# Mutating a minibinder against a Nocardia WXG100 protein

The target, a WXG100 family type VII secretion target from Nocardia: MADKVEFDEHLFRGAAAKTGHVNDRVTSIMDTLKASVESHHGCWGHDTIGTTFANGQDGSGGYIKSSKLLTDNGDAVADGFANMSQSQVETAEFLHNMELDNRYGLR

The starting binder, an 89-residue minibinder: NNDASAEELFKYAREAIKILNNIDKSARKRDKKRVRKLSEKLLKILRKARSASGIFAEMFKAIAEYAIIVLEQFFPDDPELAEELEEFV

Structure prediction before any mutation:
């Protein structure tokens, strides 16, 4: 009985730690990626060939738009993992308390 | 089918972590039906990214592990969906 309740909480807290580790790695990767994108910004020149590379033909498909989509999605992923890392601890406490209420009639 | 690009993998990871956040919120509301529905949607996204390696595989592993923990709490007698998610752990 007590081991079951403690075991469930330990699983959720362990998951939160793993989520936090993944978030740290994603954040580090995104910092590196953004630095790489910034270091290549403007290197394509301002003539027609360079402008087409940067913005694509008709302003689509170019390096700048593809790089922004990649970094925006990566930032959203990092934000999602950060939120999950905190939320998993709170959910562990919620489910632990729910199980105690069921066991001891504390509704 | 070709391996997913980094851009596609980030898109799948964004979708998957968003679904996981909603699974978590649904668990907090004790909404078993929504937990199951969202977990089925999560499984479909993870299957699209089955070829992932490196950090993407670690992301999807962490996501799947938590979904399994939630499913086992809410559906201890119906392990089928949690078992399908084990592919990514």
């Amino acid at each position: 009985m007590a081991d079951k309740v403690e075991f469930d909480e330990h699983l959720f807290r362990g998951a939160a730690a793993k989520t936090g580790h993944v978030n740290d790695r994603v954040t580090s990767i995104m910092d590196t990626l953004k630095a790489s994108v910034e270091s290549h910004h403007g290197c394509w020149g301002h003539d027609t060939i360079g402008t087409t590379f940067a913005n694509g033909q008709d302003g689509s498909g170019g390096y700048i738009k593809s790089s922004k989509l990649l970094t925006d999605n990566g930032d959203a992923v990092a934000d999602g993992f950060a939120n999950m890392s905190q939320s998993q601890v709170e959910t562990a406490e919620f489910l632990h308390n729910m199980e105690l209420d069921n066991r001891y009639g504390l509704r | 089918n070709n391996d997913a690009s980094a851009e596609e993998l980030f898109k799948y990871a964004r979708e998957a972590i968003k679904i996981l956040n909603n699974i978590d919120k649904s668990a907090r509301k004790r909404d078993k039906k929504r937990v199951r529905k969202l977990s089925e949607k999560l499984l479909k996204i993870l299957r699209k990214a089955r070829s992932a390696s490196g950090i993407f595989a670690e992301m999807f592993k962490a996501i799947a592990e938590y979904a399994i923990i939630v499913l086992e709490q809410f559906f201890p007698d119906d392990p089928e969906l949690a078992e399908e998610l084990e592919e990514f752990v």

The site is largely helical. Binder helix 1 runs along the target from Leu69 to Phe94, while helix 3 meets target residues from Leu11 to Ile29 and around Phe81. Nothing here has been made or tested, so all structures and binding effects are predictions.

Each mutant is built on and compared with the working design, the best so far. Mutations are always in the binder, and the residues they touch are the target's.

## Mutant 1

Q: The mutations are phenylalanine 10 to lysine, arginine 28 to lysine and glutamate 65 to isoleucine. Phe10 rests on Met30, Leu70 and Gly74; Arg28 touches Thr91 and Phe94 and pairs with Glu90; Glu65 pairs with Lys18. Is predicted binding tighter, looser or the same?

A: Much looser, with no reliable pose. Placing a charge in a hydrophobic patch may be costly, though no mutation can be singled out.

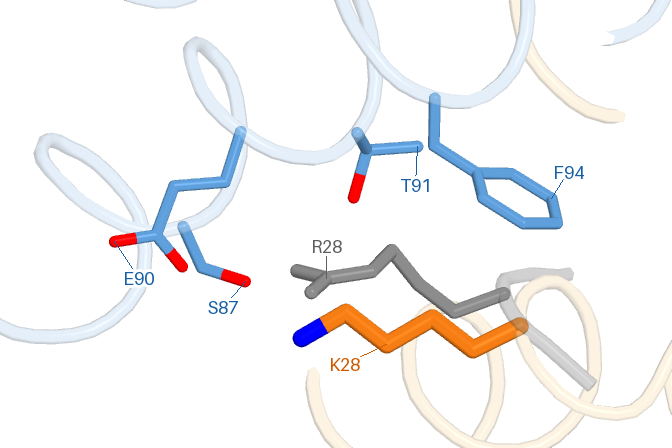
Arginine 28 to lysine, overlaid on the working design's pose near target Glu90 and Phe94, with the old side chain gray, the new orange and target residues blue. The close-ups each come from a single predicted structure, whose polar contacts are dashed; the text counts only contacts that most of the models share.

## Mutant 2

Q: Take glutamate 7 to leucine, methionine 59 to leucine and tyrosine 66 to histidine. Glu7 touches Leu69; Met59 contacts Val22, Val26, Val77 and Phe81; Tyr66 covers Phe12, Met84 and Gln88. Does the model show improvement or regression?

A: A regression. Leu7 adds Leu70 and Asn73, but Leu59 keeps only Phe81, and His66 loses Met84 while hydrogen-bonding to Gln88. Thinner hydrophobic packing may outweigh the gains.

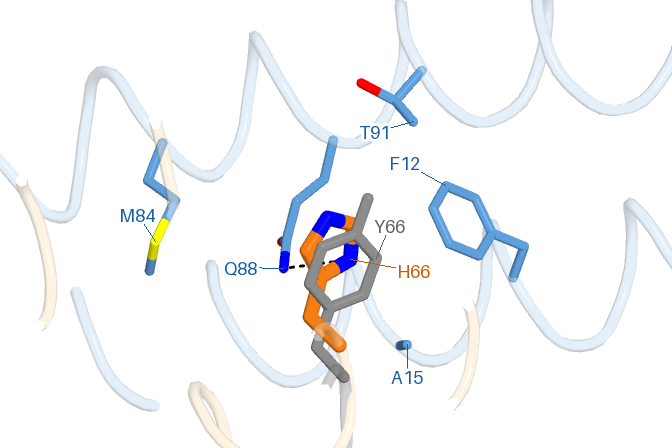
Tyrosine 66 to histidine, with target Phe12, Met84 and Gln88.

## Mutant 3

Q: What is the predicted effect of tyrosine 66 to arginine alone, replacing the ring against Phe12, Met84 and Gln88?

A: Strongly negative, and no dependable pose emerges. A flexible, charged chain probably cannot cover this largely nonpolar surface as a ring does.

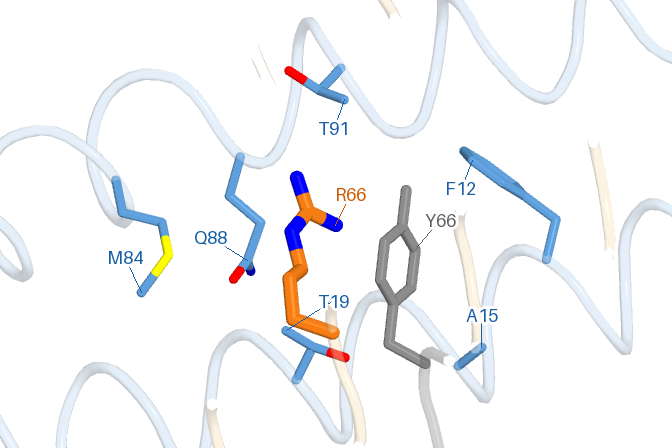
Tyrosine 66 to arginine, with target Phe12, Met84 and Gln88.

## Mutant 4

Q: Arg28 lies against Glu90, Thr91 and Phe94. With arginine 28 to lysine alone, is modelled binding tighter, looser or the same?

A: About the same. Lys28 keeps Thr91 and the Glu90 salt bridge, loses Phe94 and hydrogen-bonds to Ser87. Either long, positive side chain seems to serve, pointing suspicion at the other mutations in mutant 1.

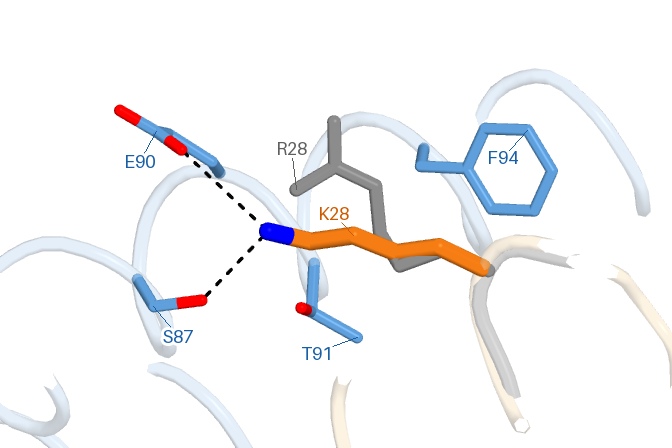
Arginine 28 to lysine, with target Ser87, Glu90, Thr91 and Phe94.

## Mutant 5

Q: Combine aspartate 24 to serine, arginine 28 to tyrosine and glutamine 73 to glycine. Asp24 touches Met84 and hydrogen-bonds to Ser87 and Thr91; Arg28 pairs with Glu90; Gln73 meets Phe12. Is improvement or regression predicted?

A: A large regression, without a trustworthy pose. Glycine can destabilize a helix and tyrosine lacks arginine's charge, but the effects are entangled.

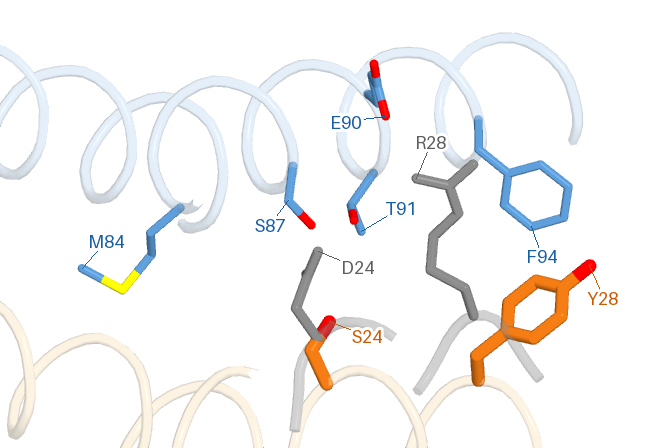
Arginine 28 to tyrosine and aspartate 24 to serine, with target Ser87, Glu90 and Thr91.

## Mutant 6

Q: What is the computed effect of just arginine 28 to tyrosine, beside Glu90, Thr91 and Phe94?

A: Strongly negative. Tyr28 retains only Phe94. A rigid, neutral ring apparently cannot replace a flexible, positive chain here, which could suffice to explain mutant 5.

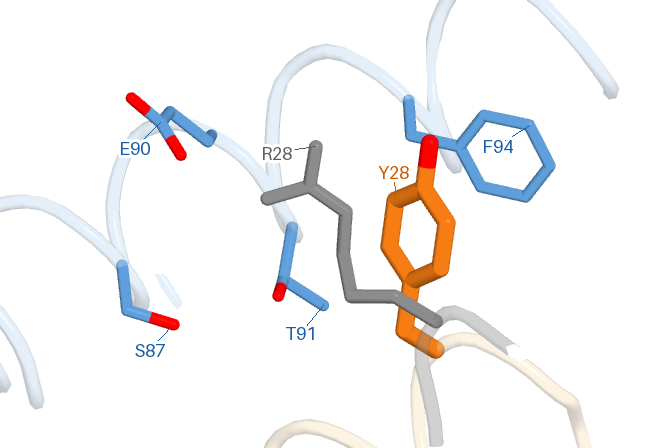
Arginine 28 to tyrosine, with target Glu90, Thr91 and Phe94.

## Mutant 7

Q: Consider glutamate 7 to arginine, methionine 59 to tyrosine and glutamine 73 to alanine. Glu7 touches Leu69, Met59 sits among Val22, Val26, Val77 and Phe81, and Gln73 meets Phe12. Is predicted binding tighter, looser or unchanged?

A: Much looser, and the pose is uncertain. Tyrosine may crowd methionine's pocket, although the other mutations could contribute.

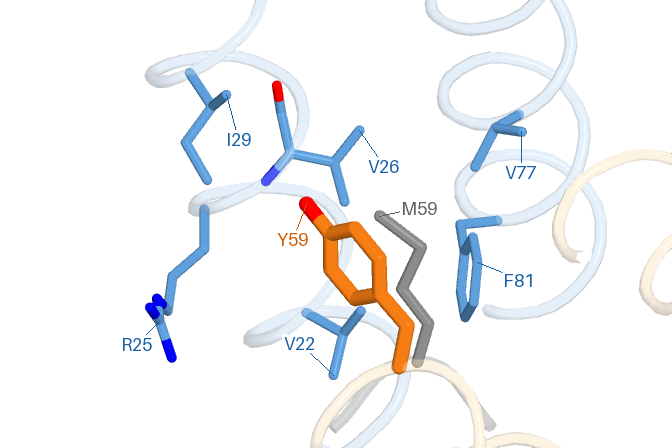
Methionine 59 to tyrosine, overlaid on the working design's pose near target Val22, Val26 and Phe81.

## Mutant 8

Q: Ile69 leans on Leu11 and Phe12. Is isoleucine 69 to phenylalanine a modelled improvement or regression?

A: A regression. Phe69 keeps both partners and adds Ala15, while distant binder Arg28 stops packing against Glu90. The larger ring may shift how the binder sits.

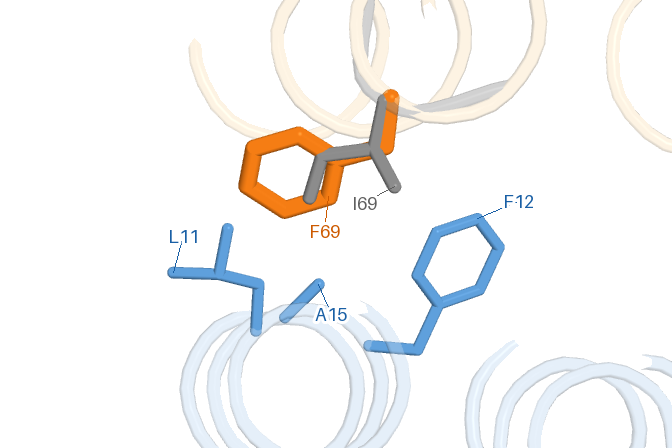
Isoleucine 69 to phenylalanine, with target Leu11, Phe12 and Ala15.

## Mutant 9

Q: Take arginine 28 to phenylalanine, glutamate 58 to alanine and isoleucine 63 to alanine. Arg28 pairs with Glu90, Glu58 pairs with Arg25, and Ile63 touches Phe81. What is the predicted effect?

A: Strongly negative, with no credible pose. Removing two salt bridges and trimming a hydrophobic side chain may all contribute.

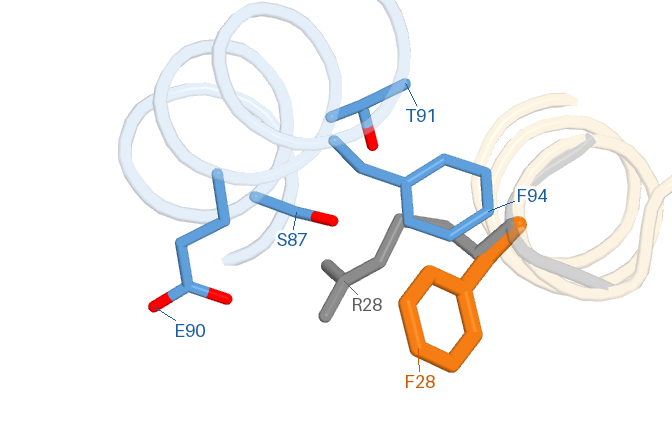
Arginine 28 to phenylalanine, overlaid on the working design's pose near target Glu90 and Phe94.

## Mutant 10

Q: Combine phenylalanine 10 to tyrosine, isoleucine 55 to glutamate and valine 70 to alanine. Phe10 contacts Met30, Leu70 and Gly74; Ile55 contacts Arg25, Val26 and Ile29; Val70 touches Phe12. Is computed binding tighter, looser or the same?

A: Much looser. Tyr10 keeps its partners and adds Asn73, but Glu55 holds only Ile29, and Ala70 has no lasting contact. Lost nonpolar packing along helix 3 is a plausible cause.

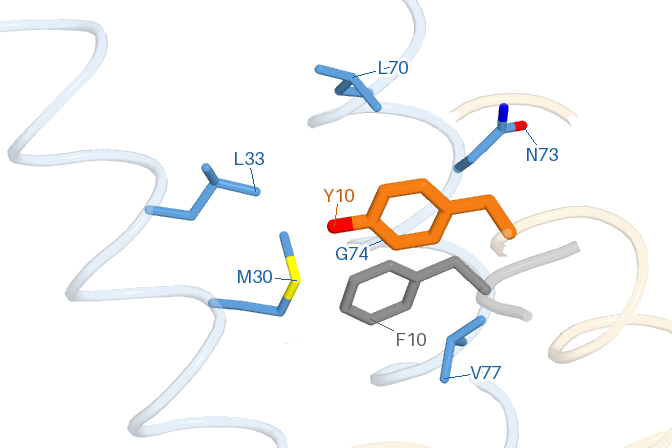
Phenylalanine 10 to tyrosine, with target Met30, Leu70, Asn73 and Gly74.

## Mutant 11

Q: Consider isoleucine 17 to threonine, isoleucine 55 to methionine and isoleucine 69 to aspartate. Ile17 covers Gly80, Phe81 and Met84; Ile55 meets Arg25, Val26 and Ile29; Ile69 touches Leu11 and Phe12. Is improvement or regression predicted?

A: A large regression. Thr17 loses Met84, Met55 keeps only Ile29, and Asp69 trades its partners for a salt bridge with Lys18. That bridge apparently cannot repay the lost packing.

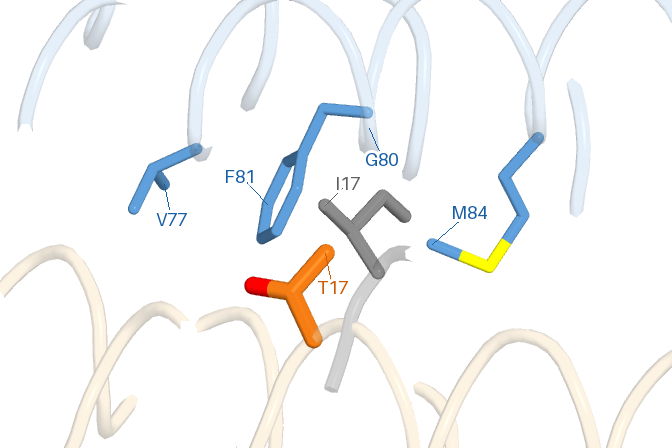
Isoleucine 17 to threonine, with target Gly80, Phe81 and Met84.

## Mutant 12

Q: Arg30, in a binder loop, rests on Met98. What is the modelled effect of arginine 30 to glutamine?

A: Roughly neutral. Gln30 also reaches Met98, suggesting that this contact needs no charge.

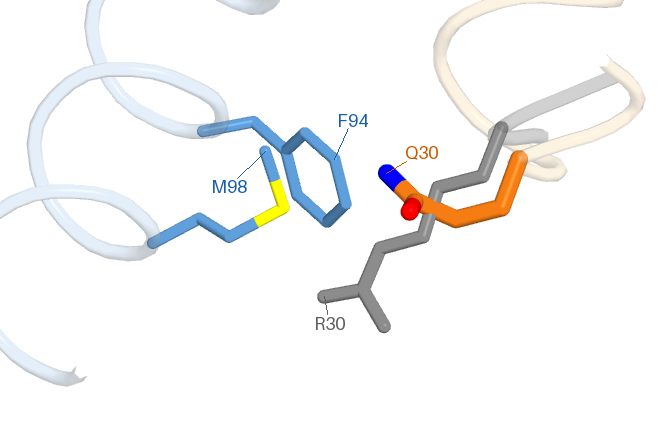
Arginine 30 to glutamine, with target Phe94 and Met98.

## Mutant 13

Q: Take arginine 14 to tryptophan, arginine 30 to tryptophan and tyrosine 66 to glutamine. Arg14 touches Ala76 and hydrogen-bonds to Asn73; Arg30 meets Met98; Tyr66 covers Phe12, Met84 and Gln88. Is predicted binding tighter, looser or the same?

A: Much looser, with no convincing pose. Losing the ring at 66 echoes mutant 3, but the bulky tryptophans may also interfere.

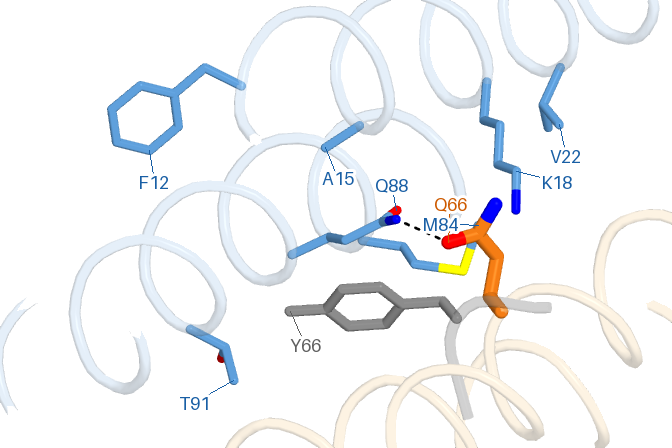
Tyrosine 66 to glutamine, with target Phe12, Met84 and Gln88.

## Mutant 14

Q: Is isoleucine 69 to serine, against Leu11 and Phe12, a computed improvement or regression?

A: A regression. Ser69 still touches both, so the contacts offer little explanation. With phenylalanine also falling short, a medium-sized nonpolar side chain may fit best.

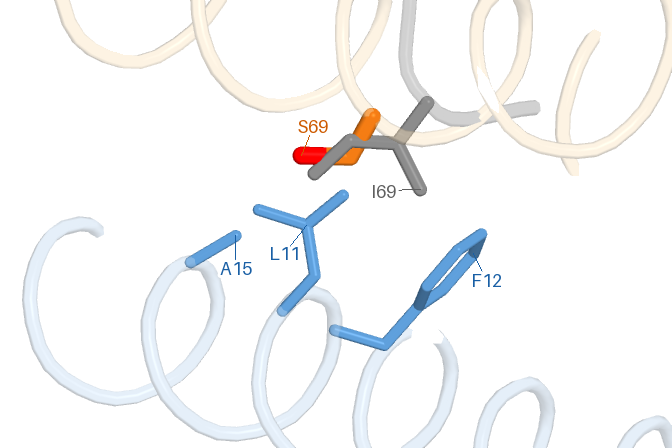
Isoleucine 69 to serine, with target Leu11 and Phe12.

## Mutant 15

Q: Combine arginine 14 to threonine, aspartate 24 to leucine and isoleucine 69 to tyrosine. Arg14 hydrogen-bonds to Asn73, Asp24 to Ser87 and Thr91, and Ile69 touches Leu11 and Phe12. What is the predicted effect?

A: Strongly negative, leaving the pose unresolved. A ring at 69 has been unfavorable before, but its share here is unknown.

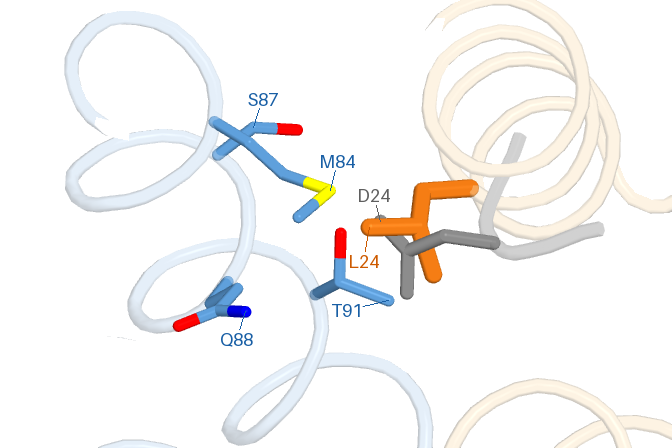
Aspartate 24 to leucine, with target Met84, Ser87 and Thr91.

## Mutant 16

Q: Asp24 touches Met84 and hydrogen-bonds to Ser87 and Thr91. With aspartate 24 to serine alone, is modelled binding tighter, looser or the same?

A: Tighter, and this becomes the working design. Ser24 only grazes Thr91. Binder Arg14 gains Val77 but loses its Asn73 hydrogen bond, binder Ile63 gains Met84, and binder Glu65 loses its Lys18 salt bridge. The contacts do not clearly explain the gain; perhaps shielding aspartate's charge from water costs more than its hydrogen bonds return.

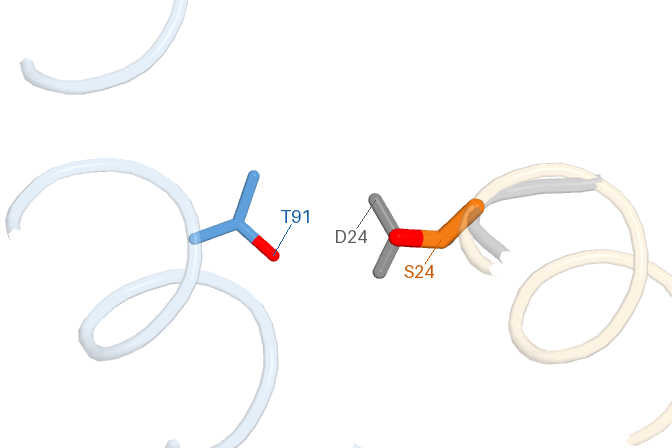
Aspartate 24 to serine near target Thr91, with the old binder overlaid on the mutant's pose.

## Mutant 17

Q: Consider phenylalanine 56 to arginine, glutamate 65 to lysine and tyrosine 66 to phenylalanine. Phe56 has no persistent target contact, Glu65 now brushes Lys18, and Tyr66 covers Phe12, Ala15 and Gln88. Is improvement or regression predicted?

A: A large regression, with no reliable pose. Lys65 may repel Lys18, Arg56 may disturb the binder's fold, or the tyrosine hydroxyl may matter.

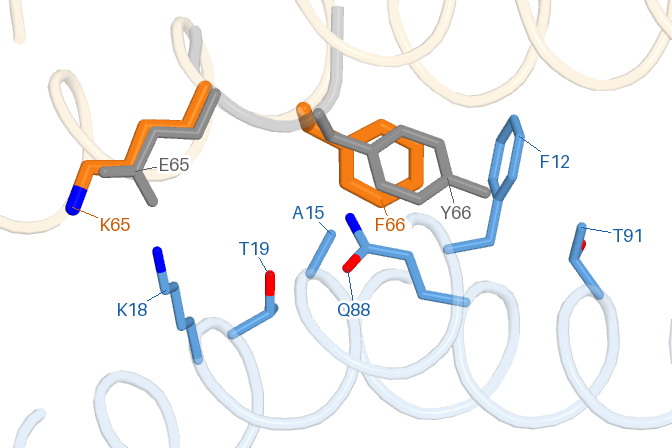
Tyrosine 66 to phenylalanine and glutamate 65 to lysine, overlaid on the working design's pose near target Phe12 and Lys18.

## Mutant 18

Q: Take glutamate 7 to asparagine, leucine 20 to serine and serine 39 to leucine. Glu7 now skims Asn73, Leu20 touches Met84, and Ser39, in helix 2, has no steady target partner. What is the predicted effect?

A: Positive, and all three are carried forward. Asn7 nestles against Leu69 and Leu70 and hydrogen-bonds to Asn73, Ser20 keeps Met84, and Leu39 still lacks a partner. Binder Glu65 regains its Lys18 salt bridge, and binder Tyr66 regains Met84. Asn7's fit may help, or leucine may stabilize helix 2, but neither is tested alone.

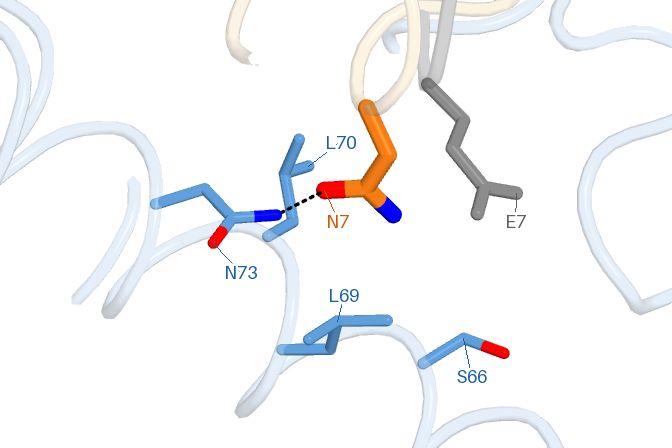
Glutamate 7 to asparagine, with target Leu69, Leu70 and Asn73.

## What this target wants

Mutant 18 is the best design overall, with a confidently modelled interface and better predicted binding than the start. It carries Asn7, Ser20, Ser24 and Leu39.

Its sequence: NNDASANELFKYAREAIKISNNISKSARKRDKKRVRKLLEKLLKILRKARSASGIFAEMFKAIAEYAIIVLEQFFPDDPELAEELEEFV

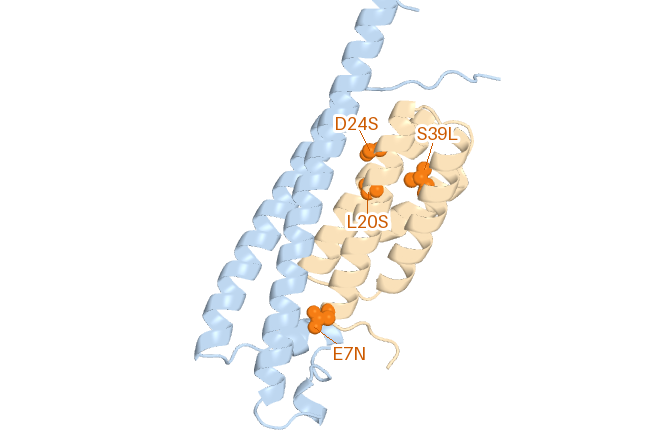
The final complex, with the target pale blue, the binder pale orange and side chains that differ from the start as orange spheres.

The predictions favor a hydrophobic center: binder Phe10, Ile17, Ile55, Met59 and Ile63 against target Leu70, Val77, Phe81, Met84, Val26 and Ile29. Evidence for these positions comes from contacts and combined mutations. Single mutations speak more directly, favoring tyrosine over arginine at binder 66, against target Phe12 and Met84, and isoleucine over phenylalanine or serine at 69, beside target Leu11.

Around that center, the models favor a long, positive side chain at binder 28 and serine over aspartate at 24, while 30 accepts glutamine. The best design also has asparagine at 7, facing target Asn73, and glutamates at 58 and 65, pairing with target Arg25 and Lys18.

The predictions argue against a ring at 28 and, less directly, against adding charge to or shrinking the central nonpolar side chains. Extra contacts alone do not ensure better predicted binding.